Changes to a nanobody against a Dickeya fangzhongdai ankyrin repeat protein

The starting design was a 117-residue nanobody that sat mainly against the C-terminal part of the target sequence, using its CDR loops and nearby framework. The target was an ankyrin repeat domain-containing protein from Dickeya fangzhongdai. All structures and binding effects here were computed rather than measured, and may be mistaken.

Starting design: QVQLVESGGGLVQAGDSLRLSCAASGRLLRVTTAGWFRQAPGKERERVASINFLRDKIDYADSVKGRFTISRDNAKRTLYLQMNTLKPEDTAVYYCAATGPGKKVYWGQGTQVTVSS

Target: MRENNSDEFISWLVFNASYSESKDYIVGIDINRVNSEGKNALFYADYDKSKLLIECGIDVNKVDIDGNNALYRANYDKALLLIKNGINVNQINRDGENALFVSDYRTSVLLIEYGVNINQVDVYGRNSLFSCDHKKGMFLIEKGIDTKQKNILFGEMALDVFYYKSKCEIF

The predicted pose of the binder on its target:
């Protein structure tokens, strides 16, 4: 049962209206409507729709119930668009993470270029080196991430987790 | 789903021994470090013993060194804490924990150890 008009409105705006049609229909509607997760349409929109939504005045810096803005799920092109339109590159979510924690390699390069805090630590004292793939991790090391950062739970060092995760015990 | 379940707690007298077990069930888990924590009422949770599989290193809190031994049995998916020469100050809820290369930390529900003087 889809009784939540906000979810249906957001879905319609993101997936059904064309770029041209969306401009025509946006006048007089609440473009900033959020769903039960606190997300407006910008959280779900691809690059082209995001460009339209921004031109029409959507709140670029809306934060959802987990503390994420739209940058946390953006691919490279959308991330650049959001950054150029004033999104907070250093938003910190409820887990203590900025967007660098969840970005792929290509987007991580962009985030560093635009001033994301490379040494942000989450609620467990982990920086983004703890949970990245090899290519992203080598890039972060090159850009000076703190390889000696220790998490607060067991004192594991970021570099050890990055280099030696193949030695994990199967439990 | 992964679930960690502690057992082996109880009420004992000072000087006694106990062996705690932490059994994993569900999906197999890649683990970087596993260990035991304890929390006395009104106190912060503290690390007691851990095995860091990345460096093959076992570490103990100073207060338990020489008295407690951590070990594992991978065939049984079980982590152990042998606690010898127990003292009243060892009284706490004991938790096992495991972490992997991802973000998730796995905790057990805890088992009470009470050491009477």
């Amino acid at each position: 049962m889809r009784e939540n008009n906000s979810d249906e409105f957001i879905s319609w705006l993101v997936f059904n209206a064309s770029y041209s049609e969306s401009k025509d229909y946006i006048v007089g509607i609440d473009i900033n409507r959020v769903n039960s997760e606190g997300k407006n349409a910008l959280f779900y929109a691809d690059y082209d729709k995001s460009k339209l939504l921004i031109e029409c005045g959507i709140d670029v810096n809306k934060v959802d119930i987990d503390g994420n803005n739209a940058l946390y799920r953006a691919n490279y092109d959308k991330a650049l668009l959001l950054i150029k339109n004033g999104i907070n590159v250093n938003q910190i979510n409820r887990d203590g993470e900025n967007a660098l924690f969840v970005s792929d390699y290509r987007t991580s390069v962009l985030l560093i270029e635009y001033g994301v805090n490379i040494n942000q630590v989450d609620v467990y004292g982990r920086n983004s080196l703890f949970s990245c793939d090899h290519k992203k991790g080598m890039f972060l090391i090159e850009k000076g991430i703190d390889t000696k950062q220790k998490n607060i739970l067991f004192g594991e060092m970021a570099l050890d987790v990055f280099y030696y995760k193949s030695k994990c015990e199967i439990f | 789903q992964v679930q960690l379940v502690e057992s082996g707690g109880g009420l004992v007298q000072a000087g006694d021994s106990l062996r705690l077990s932490c059994a994993a069930s569900g999906r197999l888990l890649r683990v970087t470090t596993a260990g035991w924590f304890r929390q006395a009422p009104g106190k912060e949770r503290e690390r007691v013993a851990s095995i860091n599989f990345l460096r093959d290193k076992i570490d103990y809190a100073d207060s338990v060194k020489g008295r407690f031994t951590i070990s594992r049995d991978n065939a049984k998916r079980t982590l152990y804490l042998q606690m010898n020469t127990l003292k009243p100050e060892d009284t706490a809820v004991y938790y096992c924990a495991a972490t992997g290369p991802g973000k998730k930390v796995y905790w057990g529900q805890g088992t009470q150890v009470t050491v009477s003087s």

Numbering ran sequentially along each chain, not by an antibody scheme. CDR1 lay along the target's tail, with backbone hydrogen bonds from binder L29 to target F171 and from binder V31 to target E169. Binder T33, F37, S50, T99, V105 and W107 gathered around the target's hydrophobic L153 and F154, while binder T32 and T33 hydrogen-bonded to target E156. In CDR2, L54 and R55 met the target's helical surface around D160. Each candidate was made from, and compared with, the best design so far, called the template.

1. Changing V to T at position 31 and A to P at position 34, both in CDR1, weakened the modelled interaction. V31 had packed against target F171, and A34 had grazed target F154. The candidate could not be placed reliably. Threonine's polarity or proline's backbone restriction might have disturbed the loop, but the two were not separated.

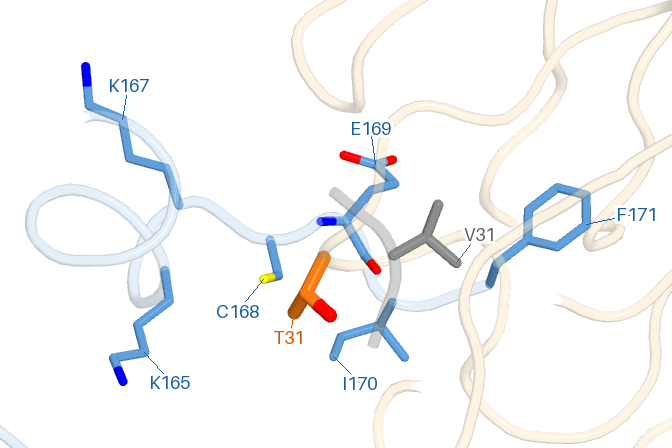
V to T at position 31, overlaid on the template's pose near target E169, I170 and F171, with the old side chain gray, the new one orange and target residues blue. Here and below, any dashes link polar atoms that lie close in one sampled model; the discussion ignores those that don't recur across predictions.

2. With L to D at position 54 in CDR2, the nanobody was predicted to bind more weakly. L54 had rested against target D160, V161, Y164 and K167. No dependable pose emerged, but aspartate would plausibly have removed hydrophobic packing and brought a negative charge near target D160.

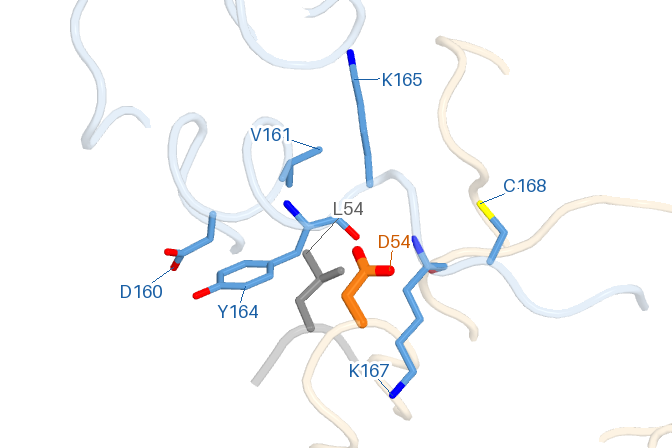
L to D at position 54, with target D160, V161, Y164 and K167.

3. R to Y at position 55 in CDR2 came with V to A at position 105 in CDR3, and the modelled interaction got weaker. R55 had formed a salt bridge with target D160, and V105 had covered target Y124 and L153. The new placement was uncertain; losing either the charge or the hydrophobic bulk could have mattered.

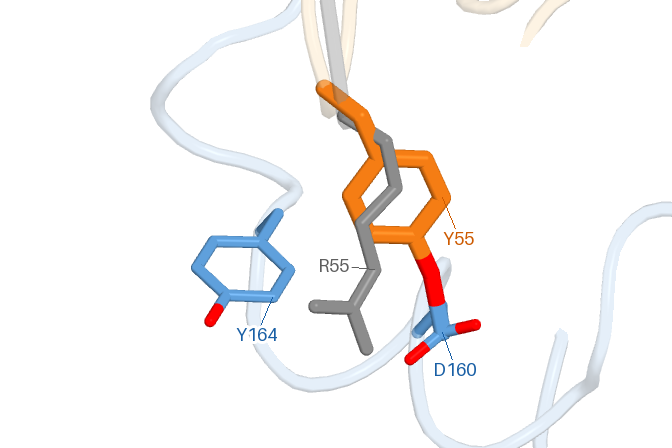
R to Y at position 55, with target D160 and Y164.

4. R to K at position 30 in CDR1 left predicted binding about the same. R30 had hydrogen-bonded to the backbone of target K165 and packed against C168, whereas lysine only brushed target C168, E169 and I170. Those arginine contacts therefore seemed dispensable, at least with the positive charge preserved. The template stayed unchanged.

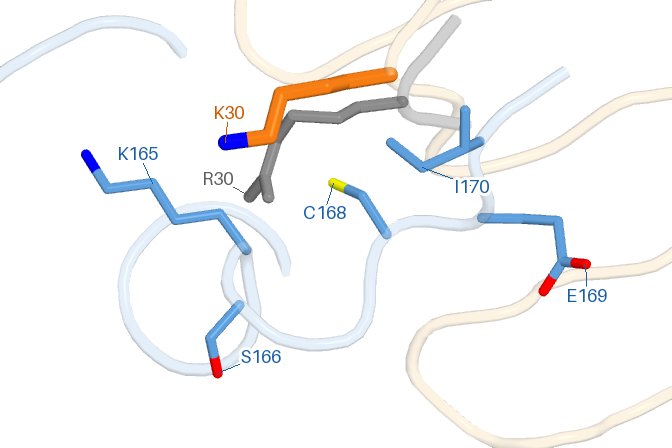
R to K at position 30, with target K165, C168, E169 and I170.

5. With V to P at position 105 in CDR3, the modelled interaction got much stronger. Proline lay against target Y124 and L153, as valine had. Nearby, binder K104 gained packing against target Y124, while binder K103 lost its salt bridge to target E97. The ring may have held the loop in a favorable shape while preserving nonpolar contact. This candidate became the template.

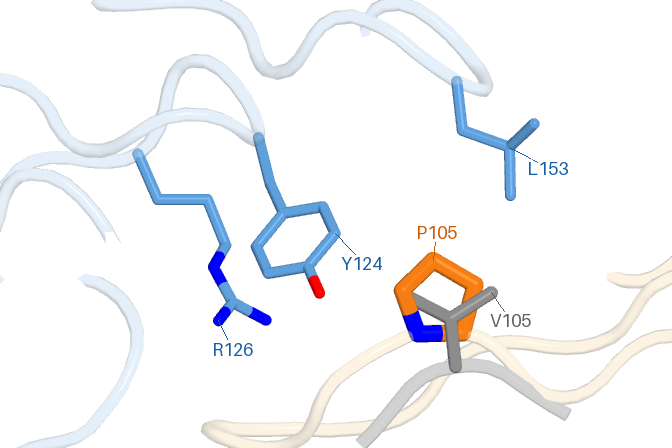
V to P at position 105, with target Y124, R126 and L153.

6. The candidate carrying L to P at position 54 was predicted to bind much more weakly. Of leucine's target partners, proline kept only K167. Binder T99 gained contact with target L153, but hydrogen bonds from binder T32 and the T33 backbone to target E156 disappeared, as did binder N74's packing against target E169. The disturbance apparently spread beyond CDR2.

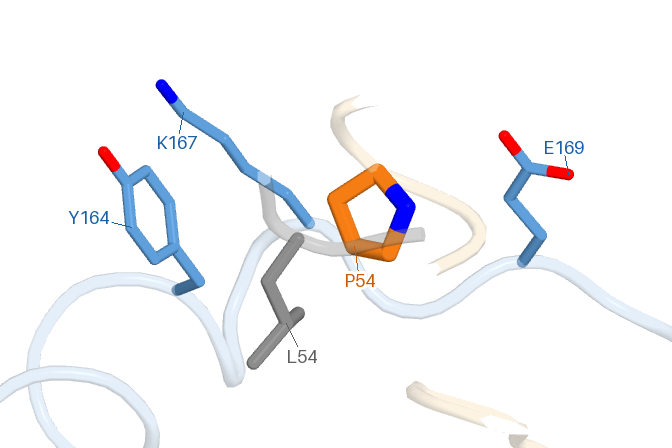
L to P at position 54, with the old binder overlaid on the new pose beside target Y164, K167 and E169.

7. Changing A to I at position 34 in CDR1 and K to D at position 103 in CDR3 strengthened the modelled interaction. Where alanine had grazed target F154, the larger isoleucine packed against target F171. D103 kept the backbone hydrogen bond to target R126, and binder K104 gained a salt bridge with target D95. Either fuller packing or a better charge arrangement could have helped. Both changes entered the template.

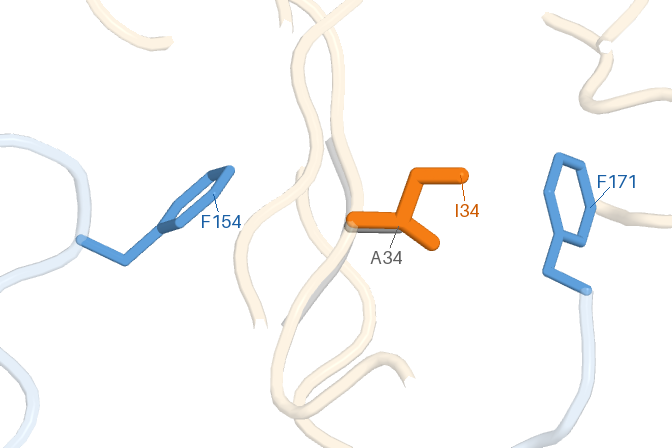
A to I at position 34, with target F154 and F171.

8. R to K at position 30, paired with F to S at position 53 in CDR2, gave weaker predicted binding. Lysine again traded arginine's hydrogen bond and packing for glancing contacts. Serine still touched target E169, though with a much smaller side chain. Candidate 4 pointed toward the lost aromatic ring as the cause, but that comparison had used an earlier template.

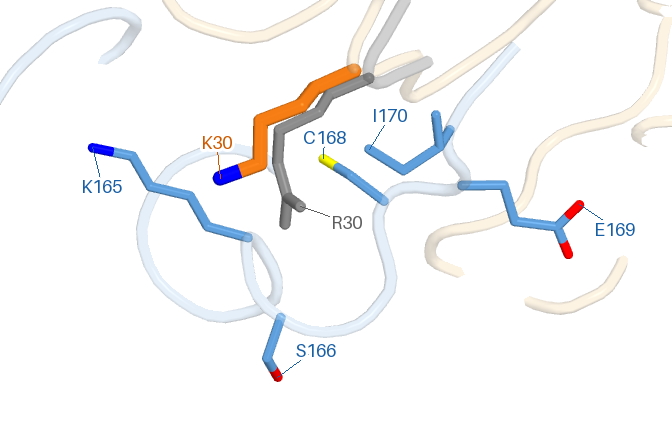
R to K at position 30, beside target K165, S166 and C168.

9. After V to F at position 31 and T to W at position 32, the modelled interaction was much weaker. These CDR1 positions had supplied a backbone hydrogen bond to target E169 and a side-chain one to target E156, respectively. No trustworthy pose was found. The large rings might have crowded the target's tail, and tryptophan lacked threonine's hydroxyl.

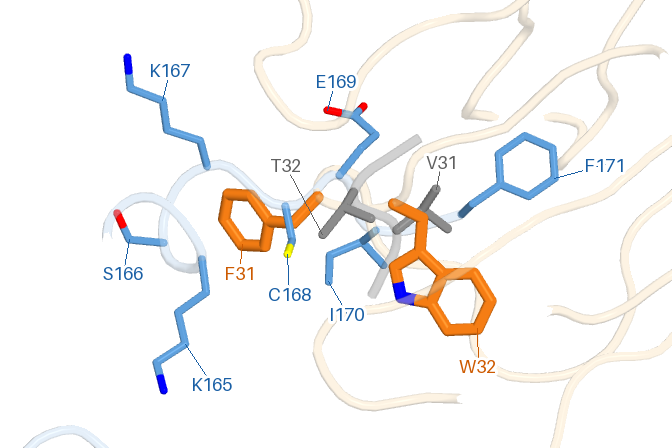
V to F at position 31 and T to W at position 32, overlaid on the template's pose near target C168, E169 and F171.

10. With R to G at position 55 and P to N at position 101 in CDR3, the nanobody was predicted to bind far more weakly. Glycine gave up the salt bridge to target D160, and asparagine kept proline's contact with target K165 but not C168. Binder L54 also lost target D160 and V161, and binder T33 lost its backbone hydrogen bond to target E156. Both changes could have loosened their loops.

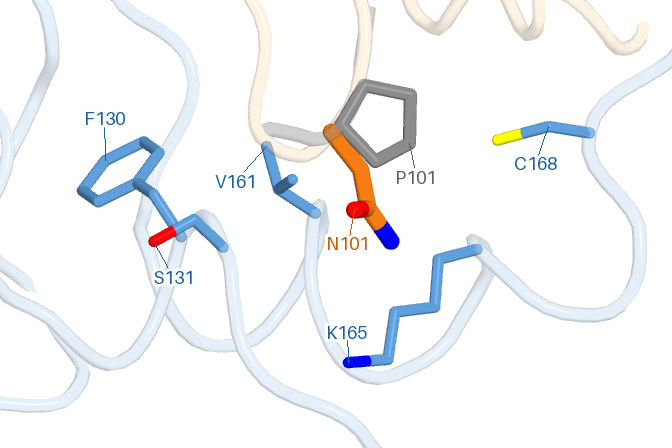
P to N at position 101, with target V161, K165 and C168.

11. P to S at position 101, made alone, weakened the modelled interaction. Proline had packed against target K165 and C168, which serine scarcely reached. Together with the asparagine candidate, this suggested that the site preferred a rigid, nonpolar ring to a small polar side chain.

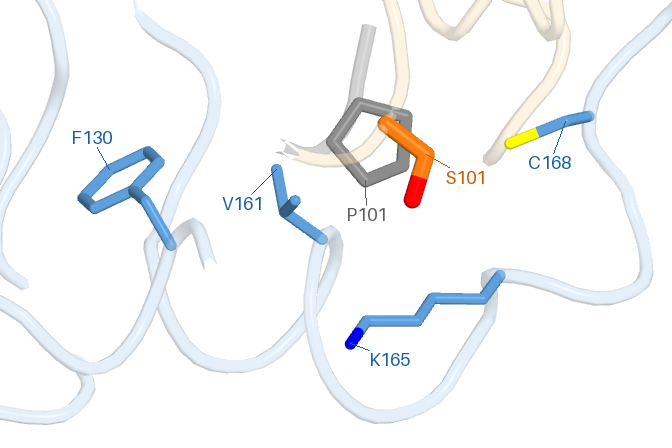
P to S at position 101, with target F130, V161, K165 and C168.

12. L to F at position 29 in CDR1 came with P to L at position 105, and predicted binding became much weaker. L29 had paired its backbone with target F171, while P105 had covered target Y124 and L153. The candidate's position was unresolved. Removing proline may have undone the gain of candidate 5, although the bulkier F29 could also have contributed.

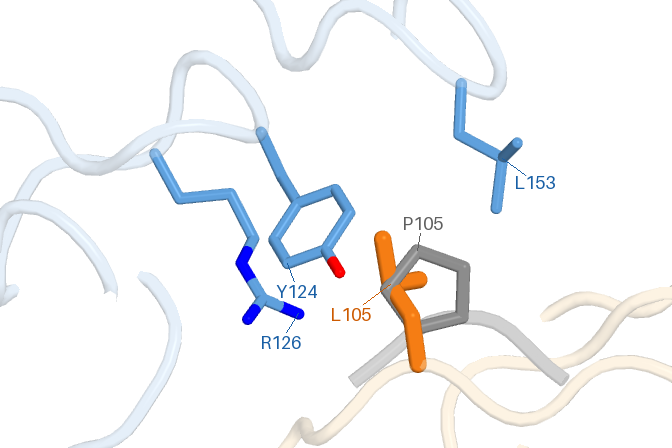
P to L at position 105, with target Y124, R126 and L153.

13. Changing T to G at position 32 and N to D at position 52 in CDR2 made the modelled interaction much weaker. Glycine lost the hydrogen bond to target E156, and aspartate put a negative charge beside that same glutamate, which asparagine had only skimmed. Binder L54's packing against target D160 and binder K104's salt bridge to target D95 also vanished. Losing a donor while adding repulsion was a likely explanation.

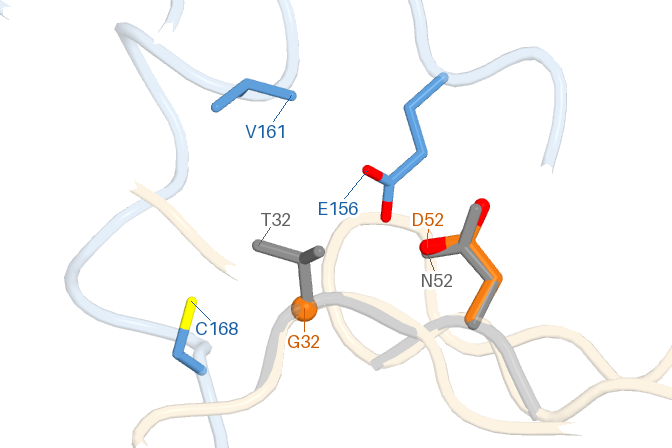
T to G at position 32 and N to D at position 52, with target E156, V161 and C168.

14. The candidate with L to F at position 54 and T to I at position 99 in CDR3 was predicted to bind much more weakly. L54 had fitted against target D160, V161 and Y164, and T99 against target F154. Both replacements were hydrophobic but larger, so crowding was plausible, though there was no reliable pose to confirm it.

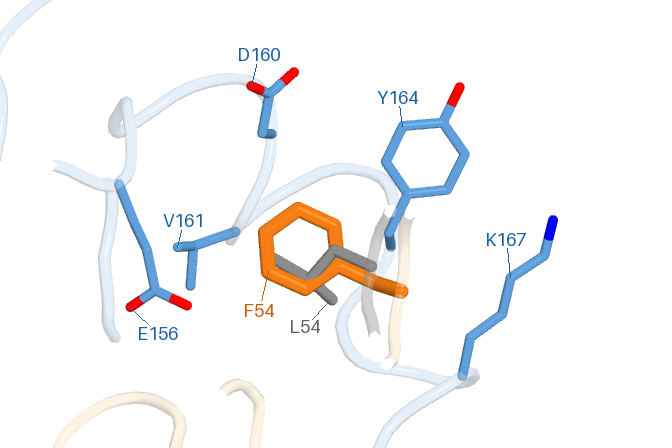
L to F at position 54, with target D160, V161 and Y164.

15. L to P at position 54, together with R to K at position 55, left the modelled interaction far weaker. The original pair had provided packing on the target helix and the salt bridge to D160. The new contacts could not be established. Lysine preserved the charge, so proline, given candidate 6, was the likelier cause.

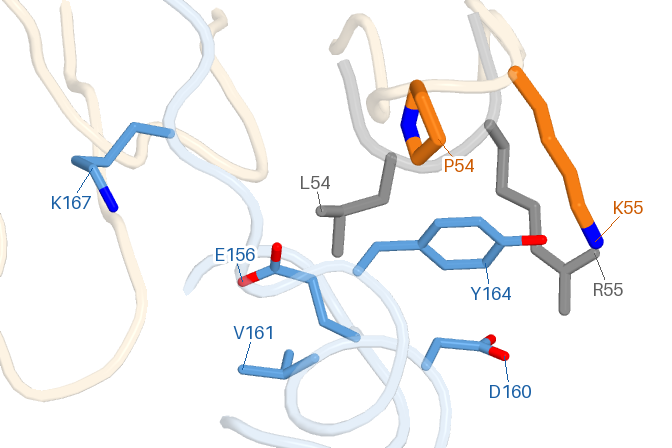
L to P at position 54 and R to K at position 55, with target D160, V161 and Y164.

16. L to P at position 54, now alone on the same template, gave much weaker predicted binding. Proline touched target Y164 but lost D160 and V161. Binder R30 also lost its packing against target C168, and binder T33 its backbone hydrogen bond to target E156. Proline was thus sufficient for a large loss, perhaps through its shorter reach and constrained backbone.

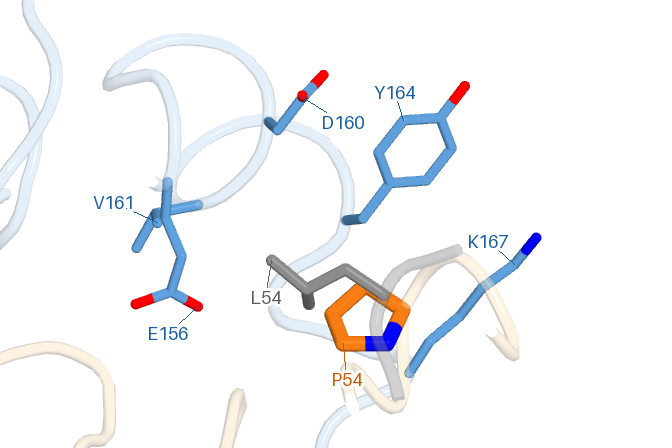
L to P at position 54, with target E156, D160, V161 and Y164.

17. With T to S at position 99 and G to V at position 100, both in CDR3, the nanobody was predicted to bind more tightly. Serine retained the packing against target F154 and added a hydrogen bond to target E156. Valine lightly touched target R126, where glycine had made no lasting contact. The new bond or a less flexible loop could have been responsible. Both changes were carried forward.

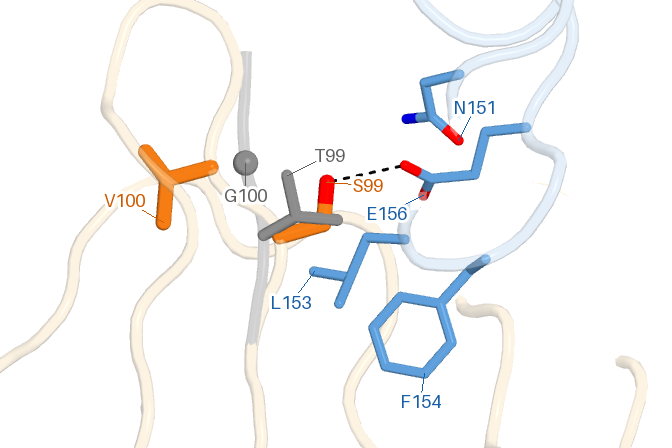
T to S at position 99 and G to V at position 100, with target L153, F154 and E156.

18. V to M at position 31 and K to Y at position 104 made the modelled interaction much weaker. Methionine kept the backbone hydrogen bond to target E169 and added packing against E169 and F171. Tyrosine stayed against target Y124 but gave up the salt bridge to target D95, and binder R30 lost its packing against target C168. The extra packing apparently failed to offset these losses, though neither change was tested alone.

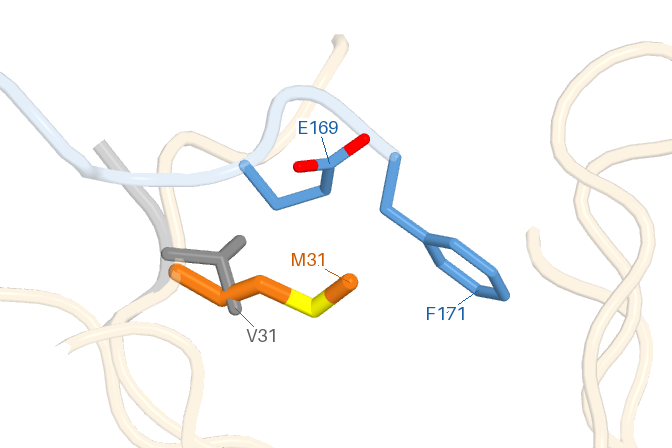
V to M at position 31, with target E169 and F171.

The best design overall was candidate 17. It carried A to I at position 34, T to S at position 99, G to V at position 100, K to D at position 103 and V to P at position 105. It was predicted to bind much more tightly than the start, with moderate confidence in its modelled interface.

Final design: QVQLVESGGGLVQAGDSLRLSCAASGRLLRVTTIGWFRQAPGKERERVASINFLRDKIDYADSVKGRFTISRDNAKRTLYLQMNTLKPEDTAVYYCAASVPGDKPYWGQGTQVTVSS

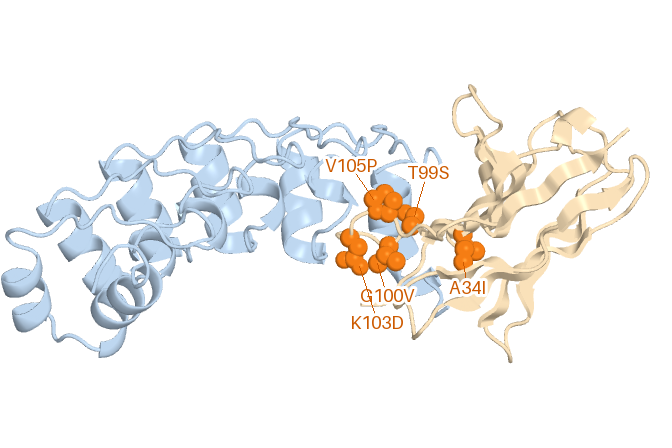
The whole final complex, with the target pale blue, the binder pale orange and side chains that differ from the start as orange spheres.

The predictions favored a binder that covered the target's hydrophobic loop and tail. Binder F37, P105 and W107 lay against target L153, binder T33, F37, S50 and S99 against target F154, and binder I34 and nearby framework against target F171, while the CDR1 backbone paired with the tail. Proline at position 105 was the only improvement shown in isolation; I34 came with D103, and S99 with V100.

The target's acidic residues were best met by hydrogen-bond donors and positive charges: small hydroxyl side chains at binder positions 32, 33 and 99 for target E156, arginines at 55 and 72 for target D160 and E169, and lysine at 104 for target D95. The predictions also favored keeping leucine at binder position 54, proline at 101 and probably phenylalanine at 53. They disfavored proline or aspartate at 54 and serine at 101. On the less direct evidence of paired changes, they also argued against bulky side chains at 31 and 32, an acid at 52, and removing the positive charge at 55 or 104.